How does a binder grip a surface where greasy side chains sit among acidic groups and exposed backbone? Burying the first is favorable, but the others need polar partners to replace the water they lose. That is the problem posed by the strands and loops of this site on a heavy-metal-associated domain-containing protein from Eubacteriales.

The target sequence: MRVFMSKQYLLEGLCCEKCAAKIEKGINQLGGVQKAAVDPETTILSIDFKPDATADSLFEEIKKIVETNDPDVVIKNGVA

The starting binder, a nanobody: EVQLVESGGGLVQAGGSLRLSCVASGITIRGRLMAWYRQPPGNERDWVATIRNERSGYADSVKGRFTVSRDNAKNTLYLQMNSLEPEDTATYYCWDRKKNIWGQGTLVTVSS

Modelled complex:
């Protein structure tokens, strides 16, 4: 049975479609990620995680991909 | 002279609902990326929801309970907050990306 955990993140400061595409591509290559999309219009990153992965365990790798492709972007999860 | 003014905050019981408003002046909100953030007491400002045109995104902690919307004719951004919990207690801020302008905030207190 496939059960995806989905989360949205804000890519604060993202202003470039090419940067958005690079981030999307990099995250889609991560183990544990089923599908990722970056919407350059809203700057929202949406990730569907594979059943055996958790958002928390992958967060640091996701953050590194974002920062490597656009060092001015801050990724926000909205978790206090 | 760009100004965002939030209103609609107050004291509400857990399980209750509130609708926040953010009236903009000096800009036209149509087509702009705008967002709601919140700052819980003693904590950093956290992202809540973002909207541009018909597309929106939400922090995991509020998804399914909060809805961001806009009324272009009234130049006003809204946050409908349902099923409120004590953890939602915070000062809520409206933000415009293009001008990087924040409102002064509106306090929401959710009691158990």
């Amino acid at each position: 049975m496939r059960v995806f955990m989905s989360k949205q993140y804000l890519l604060e400061g993202l202003c470039c479609e090419k940067c958005a595409a690079k981030i999307e591509k990099g995250i889609n290559q991560l183990g544990g990620v089923q599908k990722a999309a970056v919407d350059p219009e809203t700057t929202i990153l949406s990730i569907d995680f594979k059943p055996d992965a958790t958002a928390d365990s992958l967060f640091e790798e996701i953050k590194k991909i974002v920062e490597t492709n656009d060092p001015d972007v801050v990724i926000k999860n909205g978790v206090a | 002279e760009v100004q965002l003014v939030e209103s609609g905050g107050g004291l509400v019981q857990a399980g209750g609902s509130l609708r926040l408003s953010c009236v903009a002046s000096g800009i036209t909100i149509r087509g702009r990326l705008m967002a709601w953030y919140r700052q819980p007491p003693g904590n950093e400002r956290d992202w809540v929801a973002t909207i541009r045109n018909e597309r929106s995104g939400y922090a995991d902690s509020v998804k399914g309970r909060f809805t961001v919307s806009r009324d272009n004719a009234k130049n006003t951004l809204y946050l409908q907050m349902n099923s409120l919990e004590p953890e939602d207690t915070a000062t809520y801020y409206c933000w415009d990306r293009k001008k990087n302008i924040w409102g002064q905030g509106t306090l929401v207190t959710v009691s158990s």

Every structure here, and the direction of every change in binding, comes from computation and has not been checked by experiment. Residues are numbered sequentially along each chain, not by an antibody scheme, and all substitutions are in the binder.

What does R52A do to the starting design, where this CDR2 arginine rests against target E41 and hydrogen bonds to its backbone?

Computed binding stays about level, and the substitution is not kept. A52 touches target T42, while binder N53 picks up a hydrogen bond to target E41, which may offset the loss.

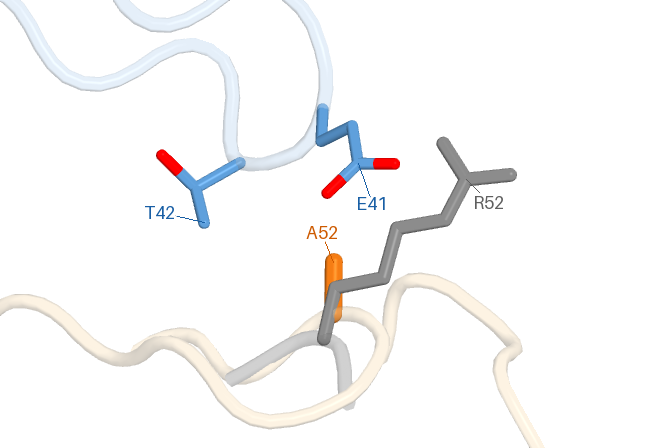
R52A beside target E41 and T42, with the old side chain gray, the new one orange and target residues blue. Each close-up shows one of several predicted models, with close polar atoms joined by dashes; the discussion ignores those that don't recur across predictions.

How does R52Q/G57E/R97Y fare? Besides R52, it replaces G57 in CDR2, which grazes target Q8 and I44, and R97 in CDR3, which hydrogen bonds to the backbone of target L14.

It comes out far behind the starting design in the prediction, with no reliable placement on the target. A carboxylate beside the nonpolar target I44 could be costly, but the three effects cannot be separated.

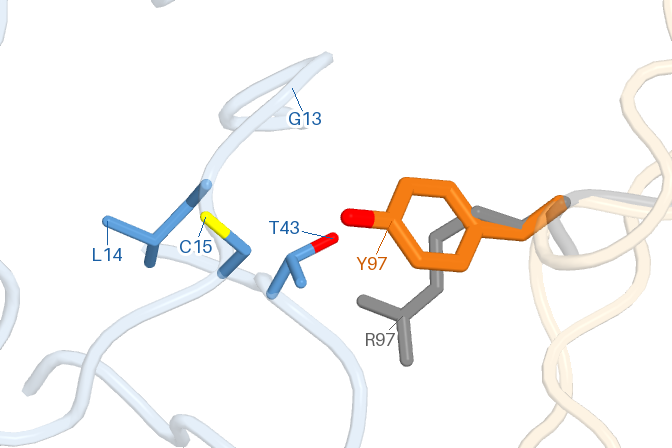
R97Y, laid onto the earlier pose, with target G13, L14, C15 and T43.

What about E54D, which shortens a CDR2 side chain that has no lasting contact with the target?

Predicted binding hardly moves, and the starting design remains the running best. D54 keeps the charge and likewise finds no steady partner, which probably explains the indifference.

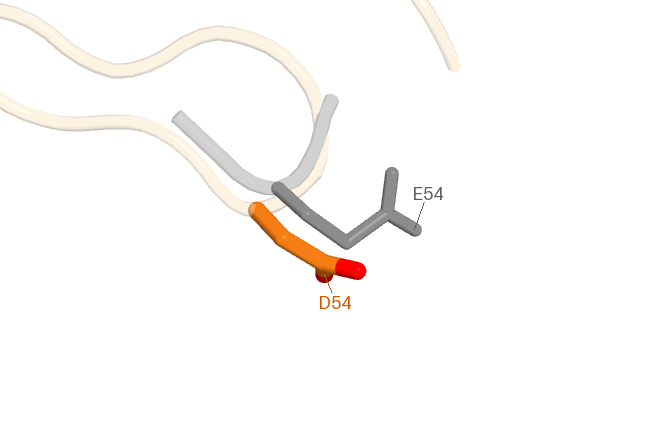
E54D, with no target residue near enough to draw.

What happens with T50V/G57V/R97Y? T50 in CDR2 lies against target L10, G57 skims target Q8 and I44, and R97 bonds to the backbone of target L14.

Computed binding goes up by a large margin, and all three substitutions enter the running best. V50 still meets target L10, V57 now presses on target I44, and Y97 keeps the backbone bond. In the framework, R38 gains contact with target V79 and D46 with target G78, while binder Y58 loses its bond to target Q8 and binder D60 leaves target K7. Matching valines to aliphatic target residues plausibly buries more nonpolar surface, though no single substitution can take the credit.

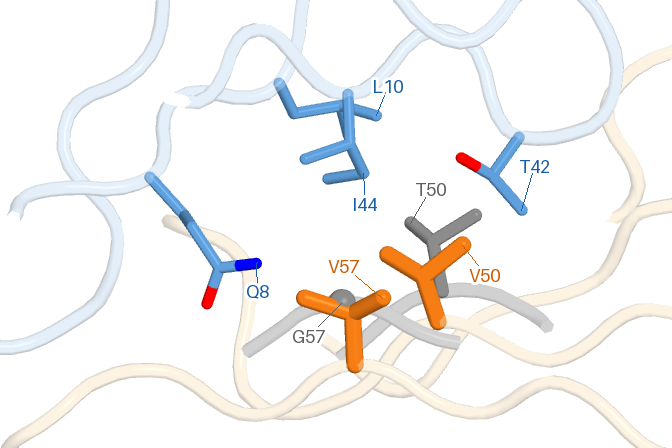
T50V and G57V with target Q8, L10, T42 and I44.

How does E54D behave in this new background, where E54 still has no steady partner?

The prediction is again about even, so E54 stays. D54 makes no lasting contact either. A salt bridge between binder R52 and target E41 disappears, suggesting that this ion pair contributes little.

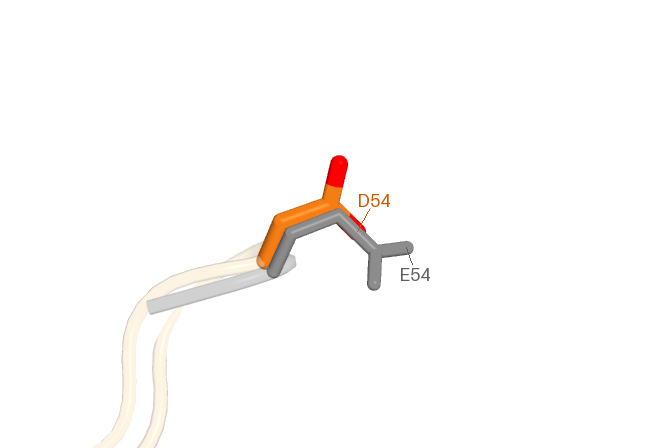
E54D, with no target residue within drawing range.

What comes of R52K/V57W/A59Q? In the running best, R52 engages target E41, V57 sits on target I44, and A59 in CDR2 lies against target G78 and V79.

The combination is predicted to weaken binding severely, and no dependable bound structure emerges. Tryptophan and glutamine are much larger than the residues they replace, so crowding is a reasonable guess, although the lysine may also contribute.

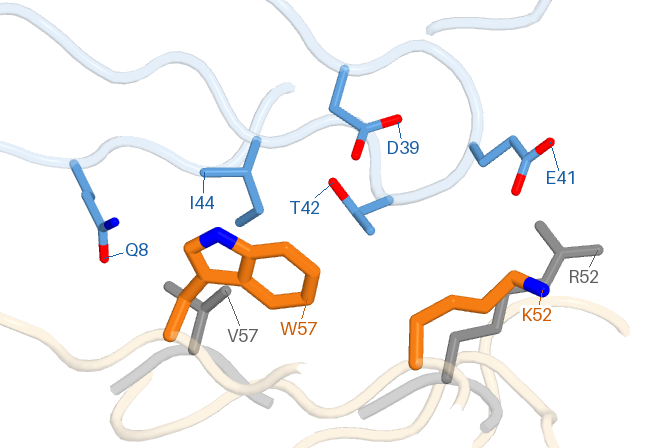
V57W and R52K with target Q8, D39, E41, T42 and I44.

And V57L alone, adding one carbon to the side chain that rests on target I44?

Computed binding goes down sharply, leaving no trustworthy pose to inspect. Both residues are hydrophobic, so shape is the likelier cause. Valine branches right beside the backbone, whereas leucine reaches farther and may not fit.

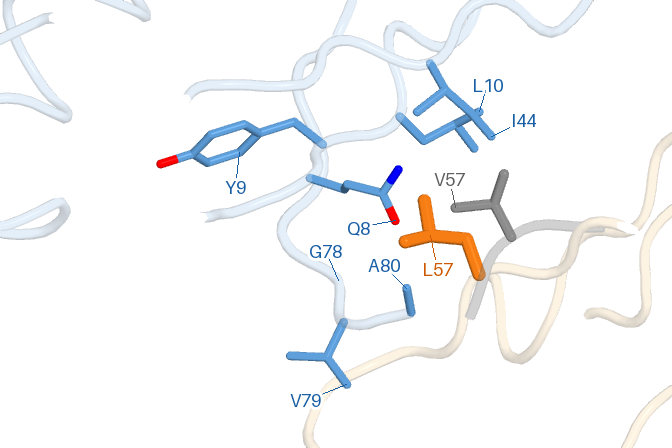
V57L among target Q8, Y9, L10, I44 and G78 to A80.

What is the effect of L33I, which swaps the CDR1 leucine lying on target T42 for its isomer?

It is expected to hurt badly. I33 touches both target E41 and T42, and binder D46, W47 and W95 gain contacts elsewhere. However, binder D46 and R52 lose their hydrogen bonds to the backbone of target G78 and E41, respectively. Moving the branch point may shift how the binder sits, but these mixed changes do not explain so large a drop.

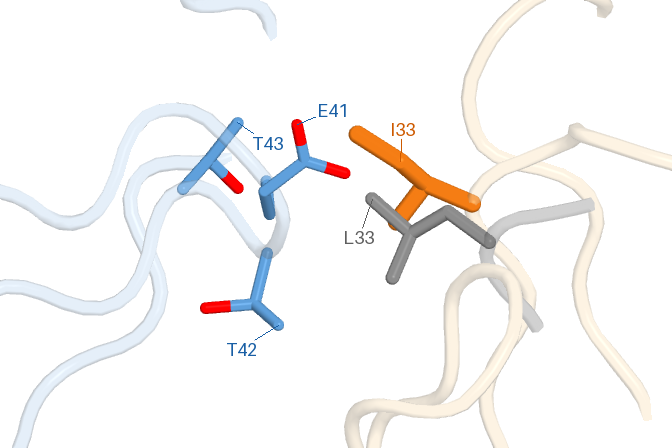
L33I with target E41, T42 and T43.

Where does L33F/A59N/Y97T land? L33 contacts target T42, A59 meets target G78 and V79, and Y97 bonds to the backbone of target L14.

In the prediction it falls far behind the running best and cannot be placed with confidence. A bulky ring at binder position 33 or a polar amide at 59 could disturb close packing, and the threonine's share is unknown.

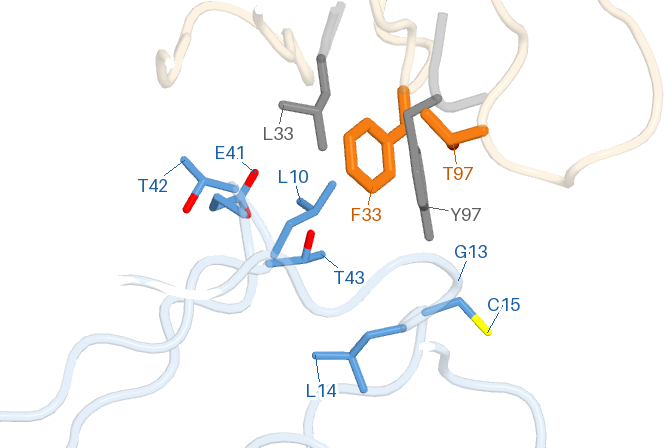
L33F and Y97T with target L10, G13 to C15 and E41 to T43.

What if L33N puts an amide where leucine meets target T42?

This is predicted to weaken binding greatly, and the bound arrangement is uncertain. Asparagine branches like leucine but is polar, while isoleucine is nonpolar but differently shaped. Together they suggest that the position needs both leucine's shape and its hydrophobicity.

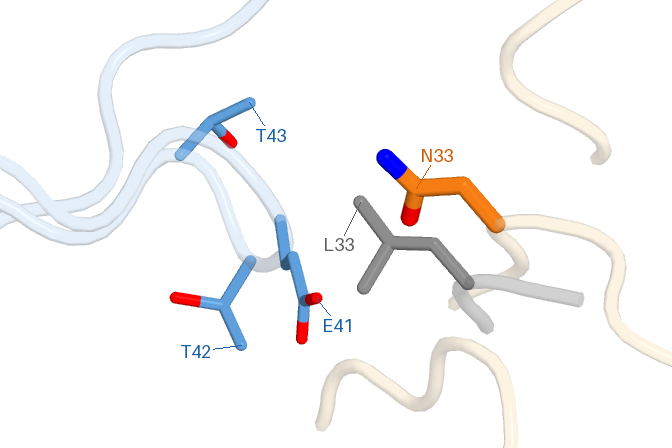
L33N with target E41, T42 and T43.

How does the interface respond to Y97E, which replaces the tyrosine bonded to the backbone of target L14 with an acid?

The design comes out ahead in the prediction and becomes the running best, carrying E97 along with V50 and V57. Yet E97 only brushes target L14, and the hydrogen bond is gone, so the contacts do not explain the gain. Perhaps a flexible, well-hydrated side chain suits this spot better than an aromatic ring.

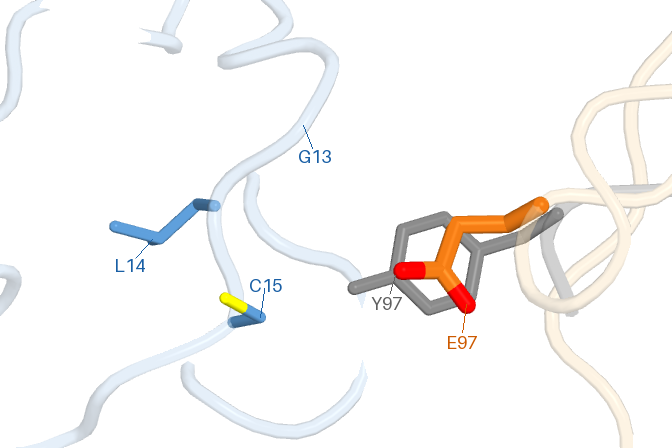
Y97E with target G13, L14 and C15.

With E97 in place, what does V57L do at the contact with target I44?

Once more, computed binding goes down steeply and no convincing pose is found. The same result in two backgrounds supports the idea that space at binder position 57 is limited.

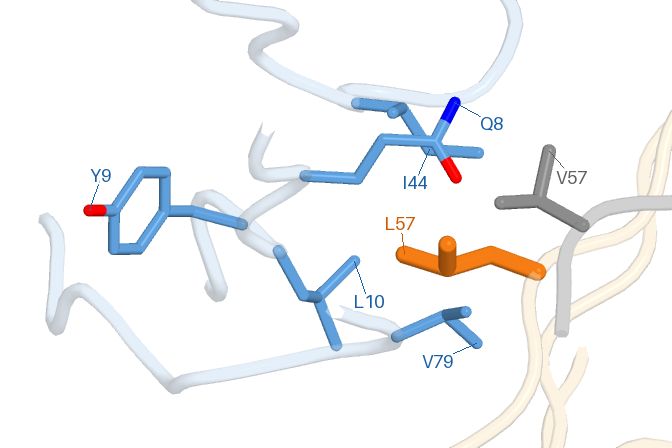
V57L with target Q8, Y9, L10, I44 and V79.

How about L33I/V57I/A59F? L33 now touches target T42 and T43, V57 meets target I44, and A59 lies on target G78 and V79.

This set is expected to hurt a great deal, and it yields no reliable complex. L33I has already fared poorly alone and could account for the result, so the larger side chains at binder positions 57 and 59 cannot be judged separately.

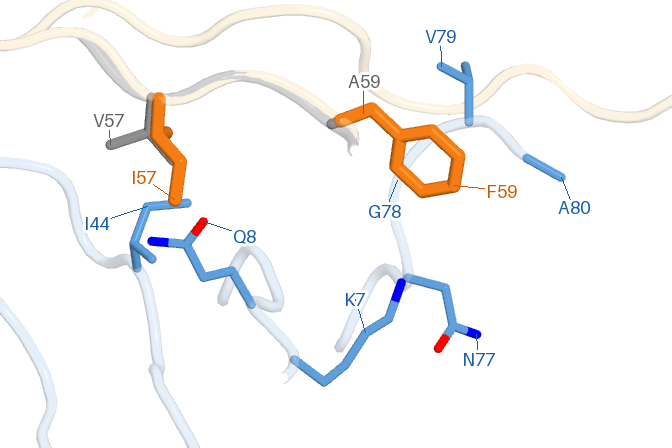
V57I and A59F, laid onto the earlier pose, with target K7, Q8, I44 and N77 to A80.

What follows from R52A/E54D/E97Q? R52 bonds to the backbone of target E41, E54 has no steady partner, and E97 lightly touches target L14.

The prediction is roughly a tie, leaving the running best unchanged. A52 lies against target E41 and T42, D54 stays free, and Q97 grazes target L14. Binder R55 gains a salt bridge to target E41, perhaps standing in for the lost arginine. Binder W47 gains a bond to the backbone of target N77, while binder D46 leaves target K76 and G78. The charge of binder E97 may be dispensable, unless the other substitutions mask its loss.

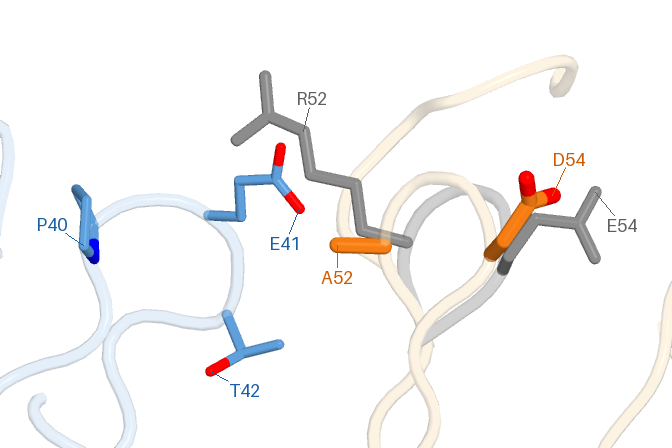
R52A and E54D with target P40, E41 and T42.

What does N53K bring, placing a positive charge at a CDR2 position that just reaches target E41?

It is predicted to weaken binding. Despite their opposite charges, K53 forms no salt bridge with target E41 and still only skims it. Binder W47 gains bonds to target N77, but binder Y37 loses its packing against target E12, and binder D46 its contact with target K76 and bond to target G78. The cost may lie in these distant changes.

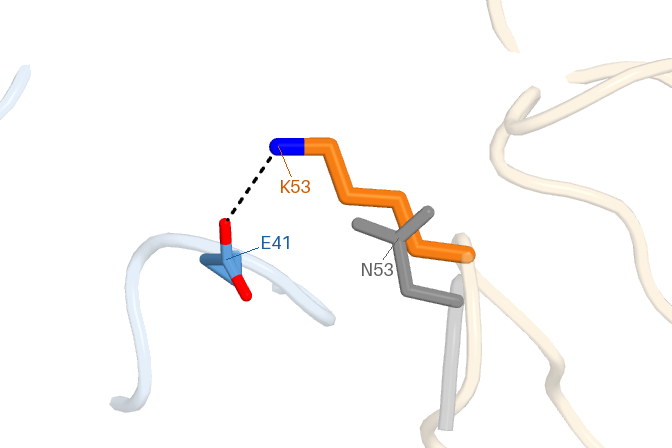
N53K with target E41.

And R52A/N53E/E54D? It removes the arginine bonded to target E41, puts an acid in place of the asparagine grazing that same residue, and shortens the unpartnered E54.

Computed binding holds about steady, and the substitutions are not carried forward. A52 touches target E41 and T42, and E53 and D54 hydrogen bond to target E41 through their own backbones. Binder R55 again pairs with that glutamate, and the framework again trades D46 contacts for W47 bonds. The gains may be offset by the lost contacts and by binder D54 sitting near the like charge of target E41.

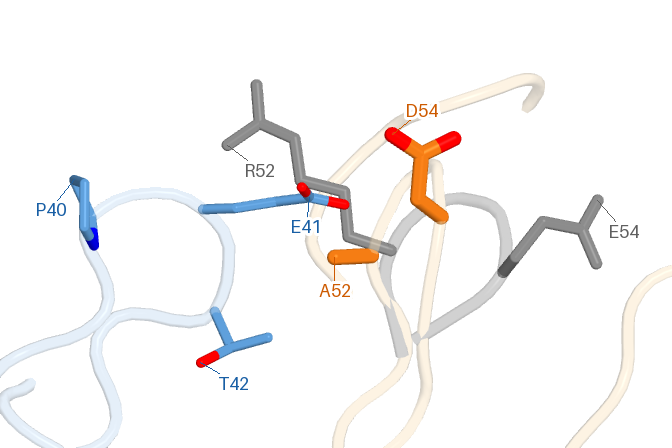
R52A and E54D beside target P40, E41 and T42.

Which design is best overall?

It is T50V/G57V/R97E, which comes out far ahead of the start in the prediction, with an interface modelled at moderate confidence.

Its sequence: EVQLVESGGGLVQAGGSLRLSCVASGITIRGRLMAWYRQPPGNERDWVAVIRNERSVYADSVKGRFTVSRDNAKNTLYLQMNSLEPEDTATYYCWDEKKNIWGQGTLVTVSS

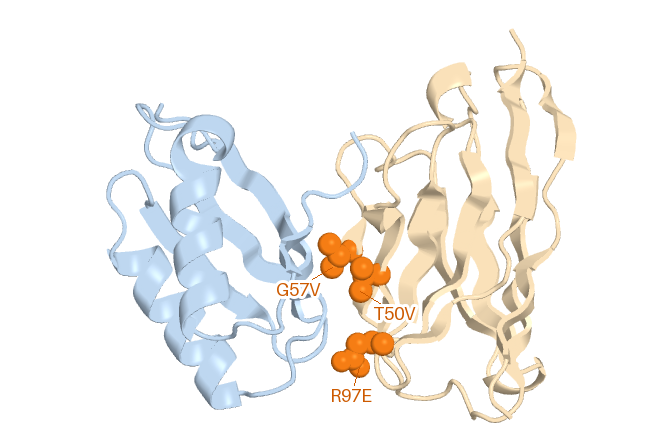
The whole final complex, with the target pale blue, the binder pale orange and side chains that differ from the start as orange spheres.

What does this target want from a binder?

The predictions favor compact nonpolar side chains over target L10 and I44, supplied by binder V50 and V57 alongside framework W47, and a leucine at binder position 33 against target T42 and T43. Polar contacts surround these: binder Y37 with target E12, binder R55 with target D39, and binder D46 and S61 with the backbone of the target's tail. Like W47, these residues appear in the model but are never varied. Binder position 97 does better with glutamate than with tyrosine, while 52 tolerates alanine and 54 tolerates aspartate.

The predictions disfavor leucine at binder position 57, isoleucine or asparagine at 33, and lysine at 53. Other large residues at 57, and anything tried in place of alanine at 59, are suspect, though seen only in combinations. At this site, predicted binding seems to depend more on close fit than on added bulk or a positive charge near an acid.